The nanobody covers a mostly β-strand surface of a KTSC domain-containing protein, from the target's N-terminus across to a loop carrying tyrosine and aspartate side chains.

Target: MSTQLIKIFKNGSTNFVDLPAELDKNREVTKIYDYDGNELKINFLRDEVFYKGIWCQFQKKQGD

Starting nanobody: QVQLQESGGGLVQPGGSLRLSCAASGSTLTGHVVGWYRQVPGKERELVATIFVNGKTLFADSARGRFTISRGNAKNTVYLQMNNLKPEDTAVYYCWSIDRATGGPATWGQGTQVTVSS

This is the structural model for those sequences.
């Protein structure tokens, strides 16, 4: 298990925030945390995370 | 605008310990998520430790059990205590921070070299 900062985008926006995440050995995101360390809900089929009341797209920084 | 300066790197024998410091200026780290990543030339960056605003911590498996991360809020500094160091821990260590109030991209420091060698 590794950790990375990942980019979180609101729908239709080019603005993003970084959030801490855990990745498995295949570099797939397994957990995403808010700034208080709470685990956020993930939709793995759409690569979305529920952040501040809305579903946002997330993007890994590495392996692009 | 926060500015970060790492210190405390150096040469240490395997099994040794080292404490890195991430000193902040321009803003307080109290409301920031702060962490450390390391870079070995030719390899991907590895985020090894994170301390959240509420004091919870997160470690990569490579660091768990050997490293601890803490805040010195009176000194506006975050520390990475590295114990039982191994040659694989050799890297440039960078601290980073994110202001919870604004979010956004992380701010990064300039780095400090850690070398673990006999």
């Amino acid at each position: 298990m590794s950790t990375q900062l990942i980019k979180i985008f609101k729908n239709g926006s080019t603005n993003f925030v970084d959030l801490p995440a855990e990745l498995d050995k295949n570099r797939e995101v397994t957990k995403i945390y808010d700034y208080d360390g709470n685990e956020l809900k993930i939709n793995f089929l759409r690569d979305e995370v529920f952040y501040k009341g809305i579903w946002c797209q997330f993007q890994k920084k590495q392996g692009d | 605008q926060v500015q970060l300066q790492e210190s405390g790197g150096g040469l240490v024998q395997p099994g040794g310990s080292l404490r890195l410091s991430c000193a902040a200026s321009g803003s307080t780290l109290t409301g920031h998520v702060v962490g450390w990543y390391r870079q070995v030339p030719g390899k991907e960056r590895e985020l090894v430790a994170t301390i959240f605003v509420n004091g919870k911590t997160l470690f990569a498996d490579s660091a768990r059990g050997r490293f601890t991360i803490s805040r010195g809020n009176a000194k506006n500094t975050v520390y990475l205590q590295m114990n039982n160091l191994k040659p694989e821990d050799t890297a440039v260590y960078y601290c980073w921070s994110i202001d919870r109030a604004t979010g956004g991209p992380a701010t990064w420091g300039q780095g400090t070299q850690v070398t673990v060698s006999s």

Numbering runs sequentially along each chain rather than by an antibody scheme. All structures and binding changes here come from computer prediction, not measurement. Mutations are always on the binder, and each variant is built from and compared with the working design, the best one so far.

## Variant 1

The Val33Ala and Leu58Ile change is predicted to help binding. In CDR1, the smaller Ala33 still rests against target Tyr35. In CDR2, Ile58 keeps target Thr3 and Tyr33 but loses Glu22, while binder Asn54 gains a backbone hydrogen bond with target Asp36. Neither mutation can be credited alone, and both enter the working design.

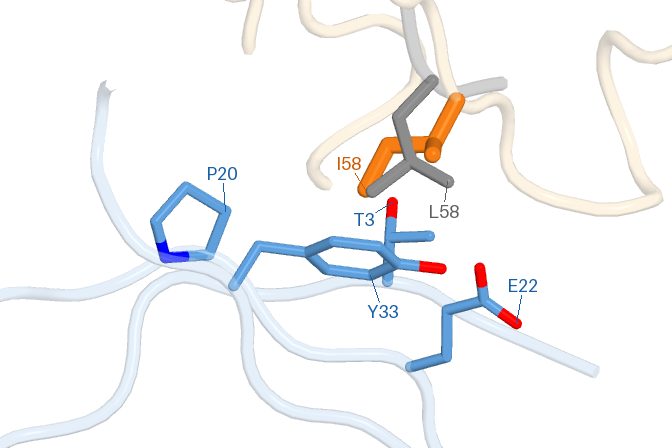
Leu58Ile near target Thr3, Glu22 and Tyr33, with the old side chain gray, the new one orange and target residues blue. Throughout, dashed lines are the polar contacts of just the one model drawn; the text goes by what most predictions agree on, which may be fewer bonds.

## Variant 2

With Val53Phe and Ile58Leu, predicted affinity falls far below that of the working design. Leu58 regains target Glu22. Phe53, in CDR2, keeps the backbone hydrogen bond with target Tyr35 but loses valine's packing against it, perhaps because the ring is too bulky to fit there. The pair is dropped.

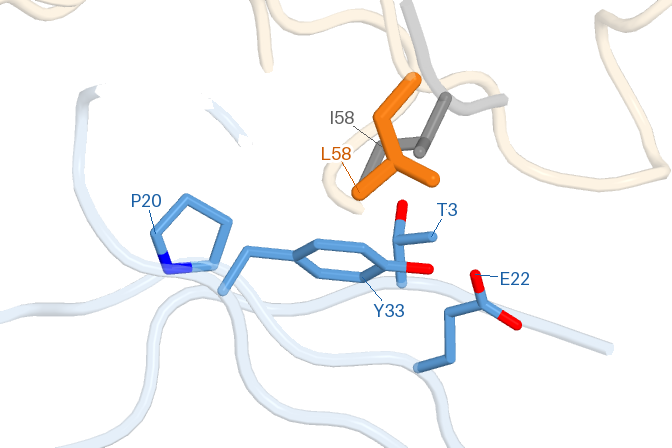
Ile58Leu near target Thr3, Pro20, Glu22 and Tyr33.

## Variant 3

Next come Arg100Asn and Gly104Arg in CDR3, which hurt predicted binding. Asn100 hydrogen-bonds to target Tyr35 and Lys52 but gives up arginine's salt bridge with target Asp36. Arg104, like the glycine, only grazes the target's Phe16–Asp18 strand. The lost charge pair is a plausible cause, and neither mutation is kept.

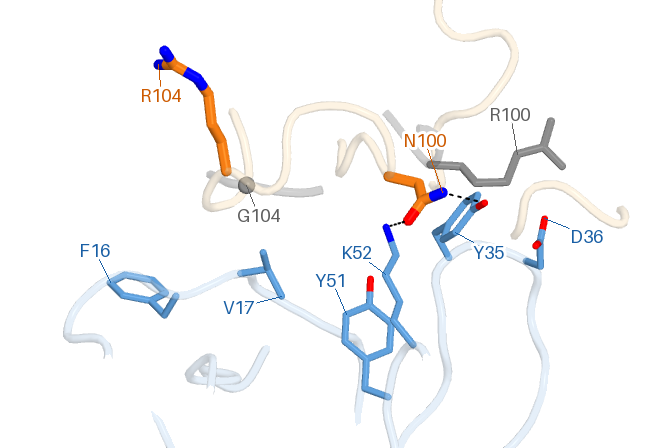
Arg100Asn and Gly104Arg near target Phe16, Val17, Tyr35, Asp36 and Lys52.

## Variant 4

Lys56Arg leaves modelled binding about level. This CDR2 side chain stays against target Tyr33 and trades packing on target Gly37 for a hydrogen bond to its backbone. One long, positive residue seems to serve as well as the other, and Lys56 stays.

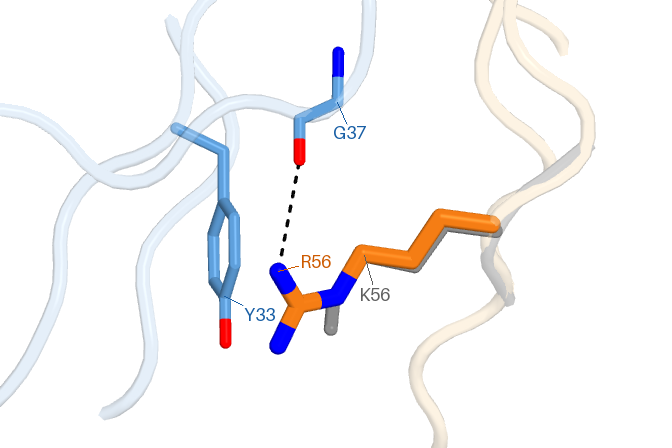
Lys56Arg beside target Tyr33 and Gly37.

## Variant 5

Once Arg100Thr is made, the predicted interaction is severely undermined. Threonine still touches target Tyr35, but it is short and uncharged, and the salt bridge to target Asp36 disappears. As a lone mutation, it supports the inference that this charge pair matters. Arg100 is retained.

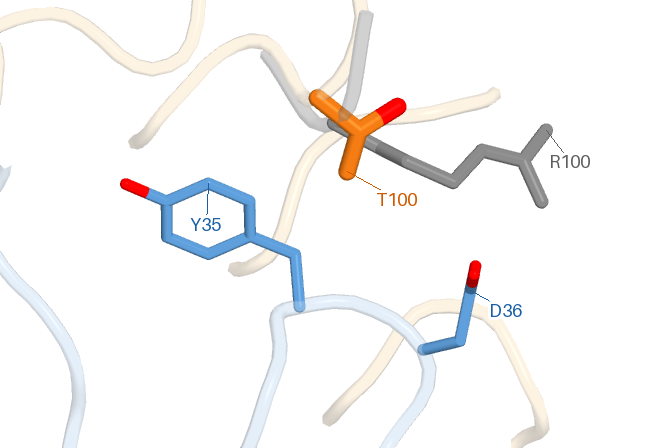
Arg100Thr beside target Tyr35 and Asp36.

## Variant 6

The Phe52Asn and Trp96Leu change is predicted to hurt binding badly. Phe52 in CDR2 had spread across target Pro20 and the Tyr33–Gly37 stretch, while Trp96 in CDR3 lay on target Leu5. Removing both rings probably costs much nonpolar contact, but the variant cannot be placed reliably on the target, so its contacts are unknown. It is discarded.

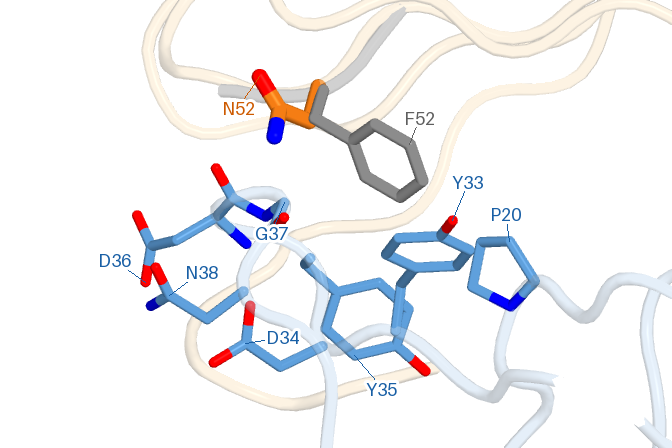
Phe52Asn, laid onto the earlier design's pose, near target Pro20 and Tyr33–Asn38.

## Variant 7

With Ala33Ile and Phe52Ser, computed affinity drops sharply, and again no dependable binding pose emerges. Serine is too small to cover the target surface under Phe52, and isoleucine may crowd target Tyr35 where alanine fits. Either could contribute, and neither is kept.

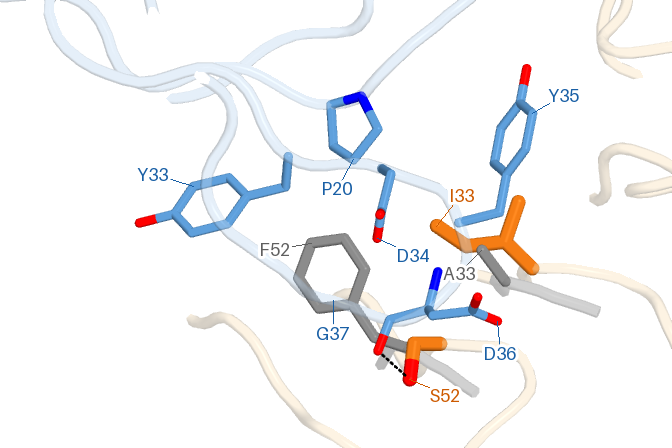
Phe52Ser and Ala33Ile near target Pro20 and Tyr33–Gly37.

## Variant 8

Ile58Lys weakens predicted binding. Lysine holds on to target Tyr33 but loses Thr3, and forms no salt bridge with nearby target Glu22. Binder Asp61 also loses a backbone hydrogen bond with target Met1, though other framework bonds appear. The site seems to prefer a branched, nonpolar side chain, and Ile58 stays.

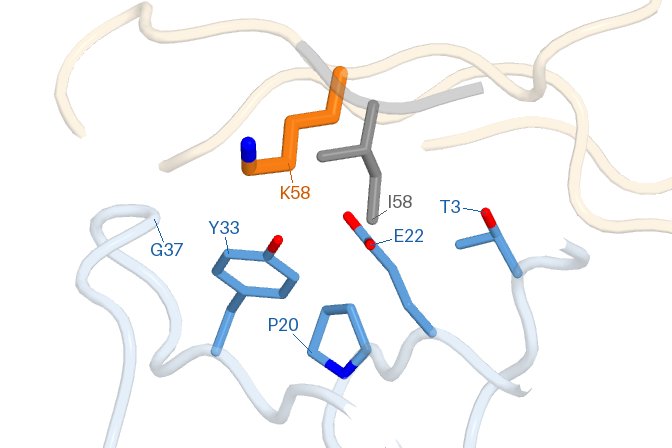
Ile58Lys near target Thr3, Glu22 and Tyr33.

## Variant 9

With Gly104Thr and Ala106Ile in CDR3, modelled binding improves. Ile106 packs against target Asp18, which alanine scarcely reached, while Thr104 only brushes target Phe16. Binder Ile98 picks up target Leu5, and the backbone of binder Gly103 hydrogen-bonds to target Tyr35. The loop may be better seated, though the two mutations' shares are unknown. Both join the working design.

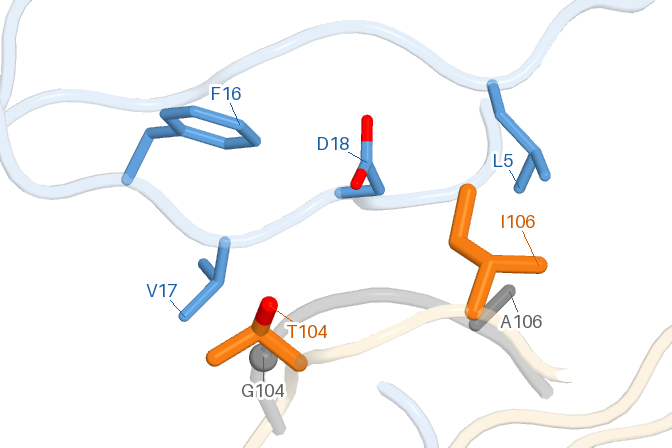
Ala106Ile and Gly104Thr near target Leu5, Phe16, Val17 and Asp18.

## Variant 10

Once Arg100Gln and Gly103Val are made, the predicted interaction weakens. Gln100 reaches target Asp36, but with a neutral hydrogen bond in place of the salt bridge. Val103 packs on target Val17 and Tyr35 and loses glycine's backbone bond to that tyrosine. The new contacts apparently fail to repay the losses, and the pair is dropped.

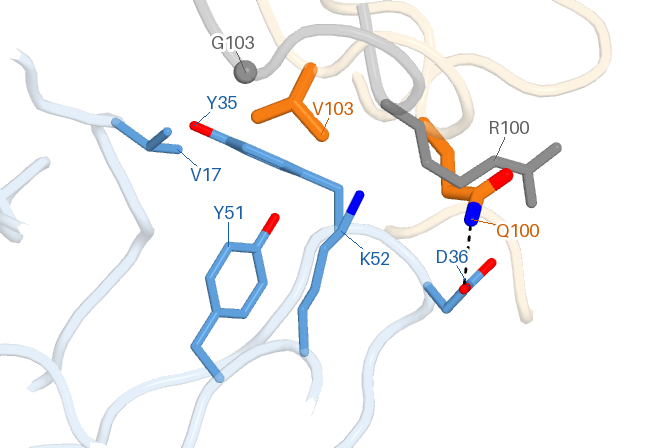
Gly103Val and Arg100Gln near target Val17, Tyr35 and Asp36.

## Variant 11

The Asp99Tyr change is predicted to be about neutral. Neither side chain at this CDR3 position makes lasting contact with the target, which probably explains why so different a residue matters so little. Asp99 stays.

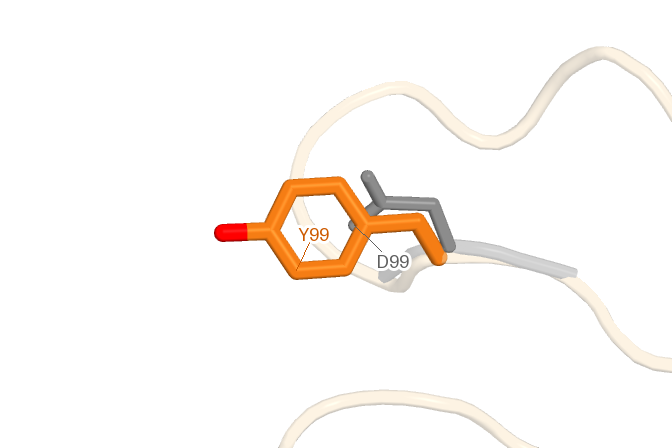
Asp99Tyr, with no target residue close enough to be drawn.

## Variant 12

With Ile58Leu alone, predicted affinity rises. Leucine branches farther from the backbone and adds target Glu22 to the Thr3 and Tyr33 contacts. In the binder framework, Tyr37 and Arg45 gain hydrogen bonds to target Gln4, and Leu47 meets target Leu5. Leu58 returns to the working design. Its gain here suggests that Val53Phe caused the loss in variant 2, although the background has since changed.

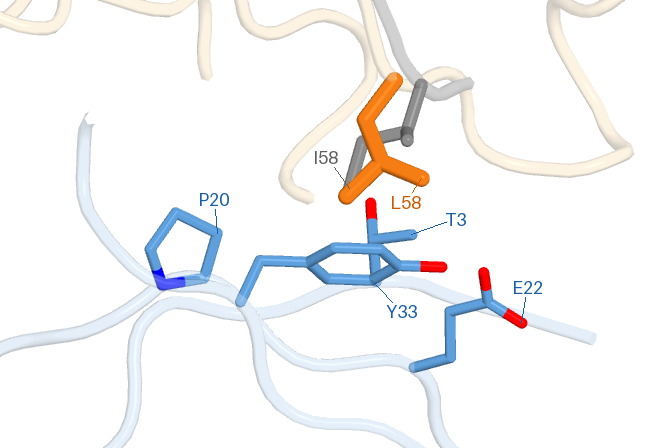
Ile58Leu beside target Thr3, Pro20, Glu22 and Tyr33.

## Variant 13

Phe52Tyr and Thr104Tyr greatly hurt predicted binding, leaving no trustworthy pose. Thr104 had hardly touched the target, whereas Phe52 was closely surrounded by it and may have no room for an added hydroxyl. A bulky Tyr104 could also disturb CDR3, so the cause stays open. Neither is kept.

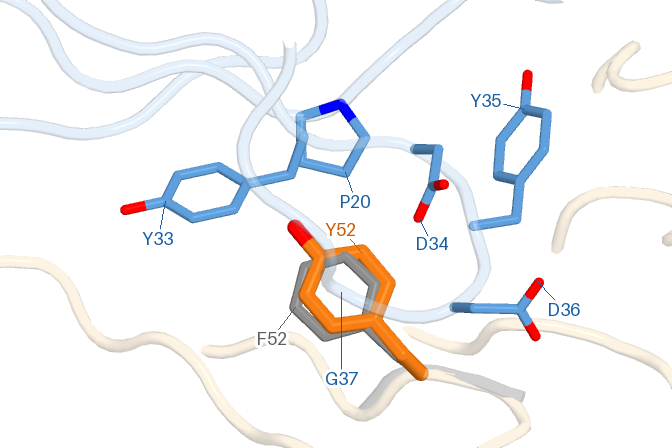
Phe52Tyr, laid onto the earlier design's pose, near target Pro20 and Tyr33–Gly37.

## Variant 14

With Lys56Tyr and Ile98Val, modelled binding holds roughly steady. Tyr56 exchanges lysine's contacts with target Gly37 and Asn38 for packing on target Tyr33. The shorter Val98 keeps target Tyr35 but loses Leu5 and Asp18. Binder Gly103 loses its backbone bonds while binder Leu47 and Asn54 gain some, so the effects may cancel. The working design is unchanged.

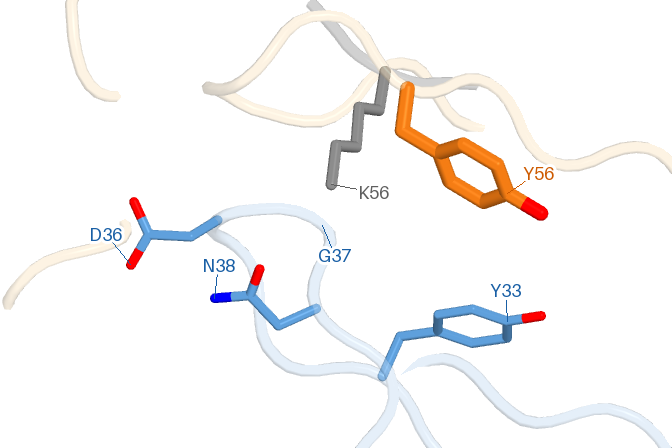
Lys56Tyr near target Tyr33, Gly37 and Asn38.

## Variant 15

Once Gly103Thr is made, the predicted interaction is much weaker. The backbone of Gly103 hydrogen-bonds with target Asp18 and Tyr35, whereas threonine merely packs on Tyr35. Having no side chain, glycine may allow a close approach or a backbone shape that threonine cannot. Gly103 stays.

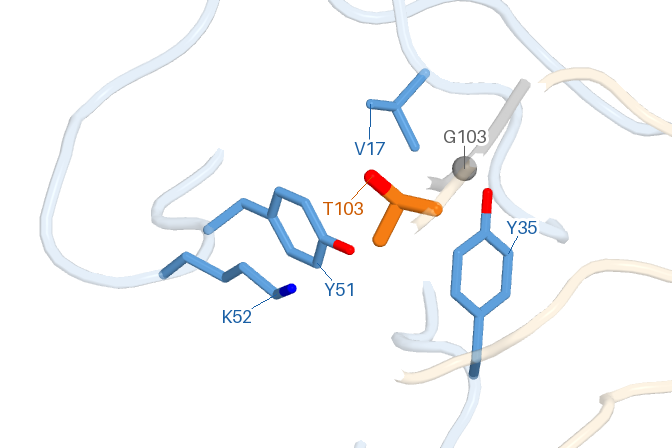
Gly103Thr near target Val17, Tyr35, Tyr51 and Lys52.

## Variant 16

The Thr104Pro and Ile106Leu change is expected to hurt binding considerably. Pro104 settles on target Val17, and Leu106 shifts from target Asp18 to Leu5. Binder Tyr37 loses its hydrogen bonds to target Gln4 and Leu5, and binder Ile98 comes off Leu5. Proline's rigidity or leucine's different branching may displace CDR3, and both are dropped.

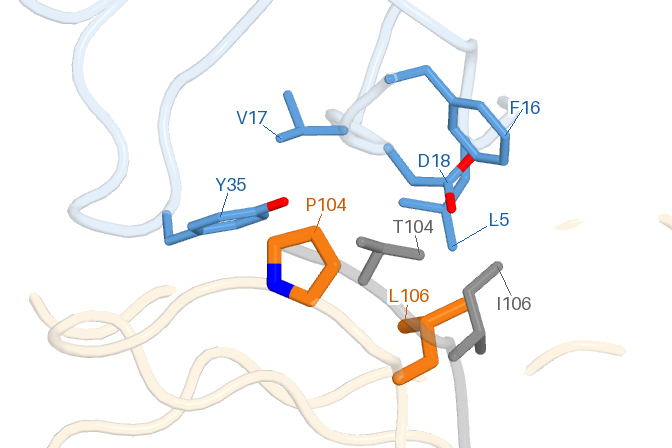
Ile106Leu and Thr104Pro near target Leu5, Val17 and Asp18.

## Variant 17

With Gly103Arg, computed affinity falls steeply. The backbone bonds to target Asp18 and Tyr35 vanish, and arginine's positive charge lands close to target Lys52. Repulsion may add to the cost, but uncharged threonine also fared badly, so losing glycine is the likelier common cause. The mutation is not kept.

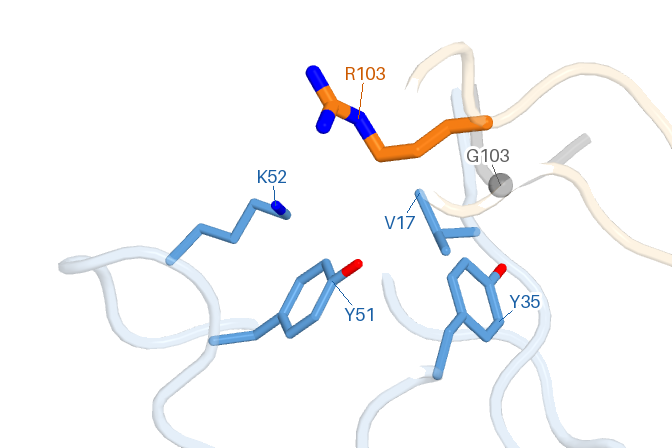
Gly103Arg near target Val17, Tyr35, Tyr51 and Lys52.

## Variant 18

Ala33Val, which restores the starting residue, weakens predicted binding. Both side chains touch target Tyr35, but with valine, binder Tyr37 and Arg45 lose their bonds to target Gln4 and binder Leu47 leaves target Leu5. The extra bulk may shift the nanobody on the target. Ala33 stays, and this result suggests it contributed to the gain in variant 1.

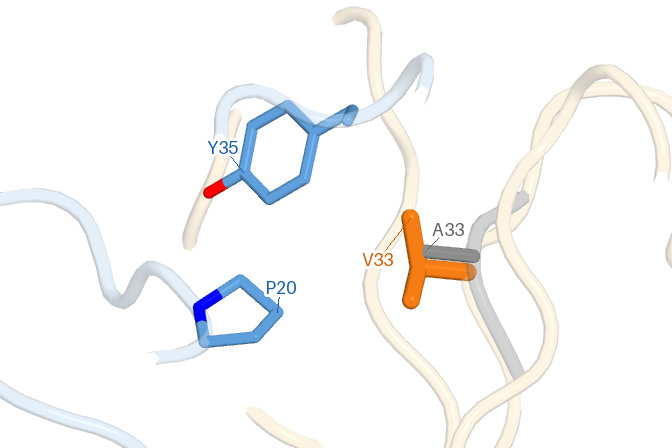
Ala33Val beside target Pro20 and Tyr35.

## Variant 19

With Trp96Arg and Gly103Ser, modelled binding deteriorates sharply. Arg96 makes no lasting target contact where tryptophan covered the nonpolar target Leu5. Ser103 packs on target Tyr35 and hydrogen-bonds to target Tyr51, but loses glycine's backbone bonds. The salt bridge from binder Glu44 to target Arg27 also goes. Either mutation could be responsible, and neither is kept.

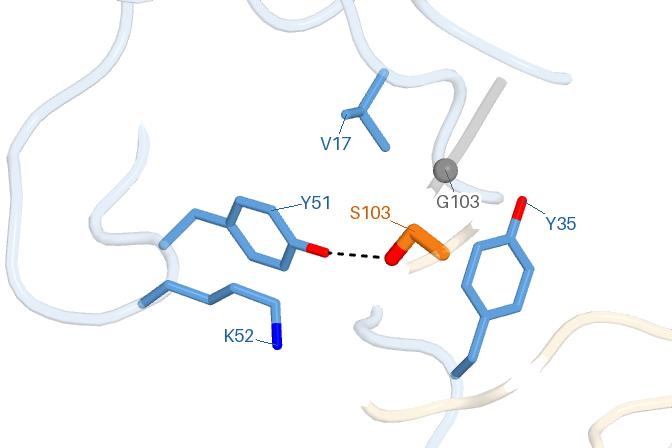
Gly103Ser near target Val17, Tyr35, Tyr51 and Lys52.

## What the target wants

The best design is variant 12, which differs from the start by Val33Ala, Gly104Thr and Ala106Ile. It is predicted to bind far better than the starting nanobody, with a confidently modelled interface.

Final nanobody: QVQLQESGGGLVQPGGSLRLSCAASGSTLTGHAVGWYRQVPGKERELVATIFVNGKTLFADSARGRFTISRGNAKNTVYLQMNNLKPEDTAVYYCWSIDRATGTPITWGQGTQVTVSS

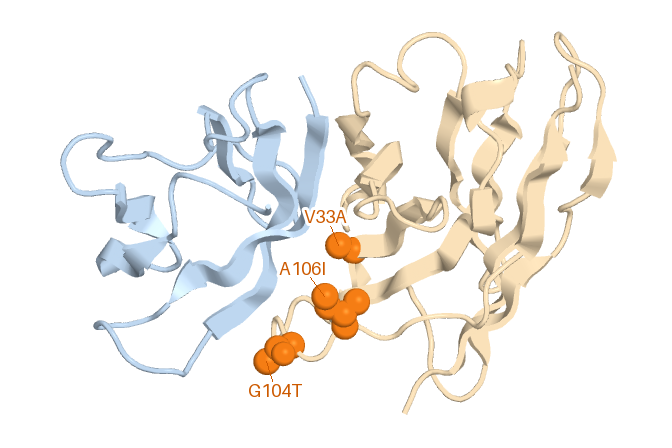
The final complex, with the target pale blue, the binder pale orange and side chains that differ from the start as orange spheres.

The predictions favor a close fit around the target's Tyr33–Gly37 stretch. On the binder, that means a small Ala33 and a compact Val53 against target Tyr35, Phe52 across the stretch, and a long, positive Arg100 paired with target Asp36. Gly103 lets the binder backbone bond with target Asp18 and Tyr35. Nonpolar binder side chains fill in around these: Leu58 between target Thr3, Glu22 and Tyr33, Trp96 on target Leu5, and Ile106 on target Asp18, the last gained together with Thr104. Framework residues Tyr37, Arg45, Leu47 and Asp61 hold the target's N-terminal segment and Glu44 pairs with target Arg27, though none of these is tested by mutation.

Binder positions 56 and 99 appear tolerant. The predictions argue against any side chain at 103, a neutral residue at 100, lysine at 58 and extra bulk at 33. Replacing Phe52, Val53 or Trp96 also looks costly, although each is changed only alongside another mutation.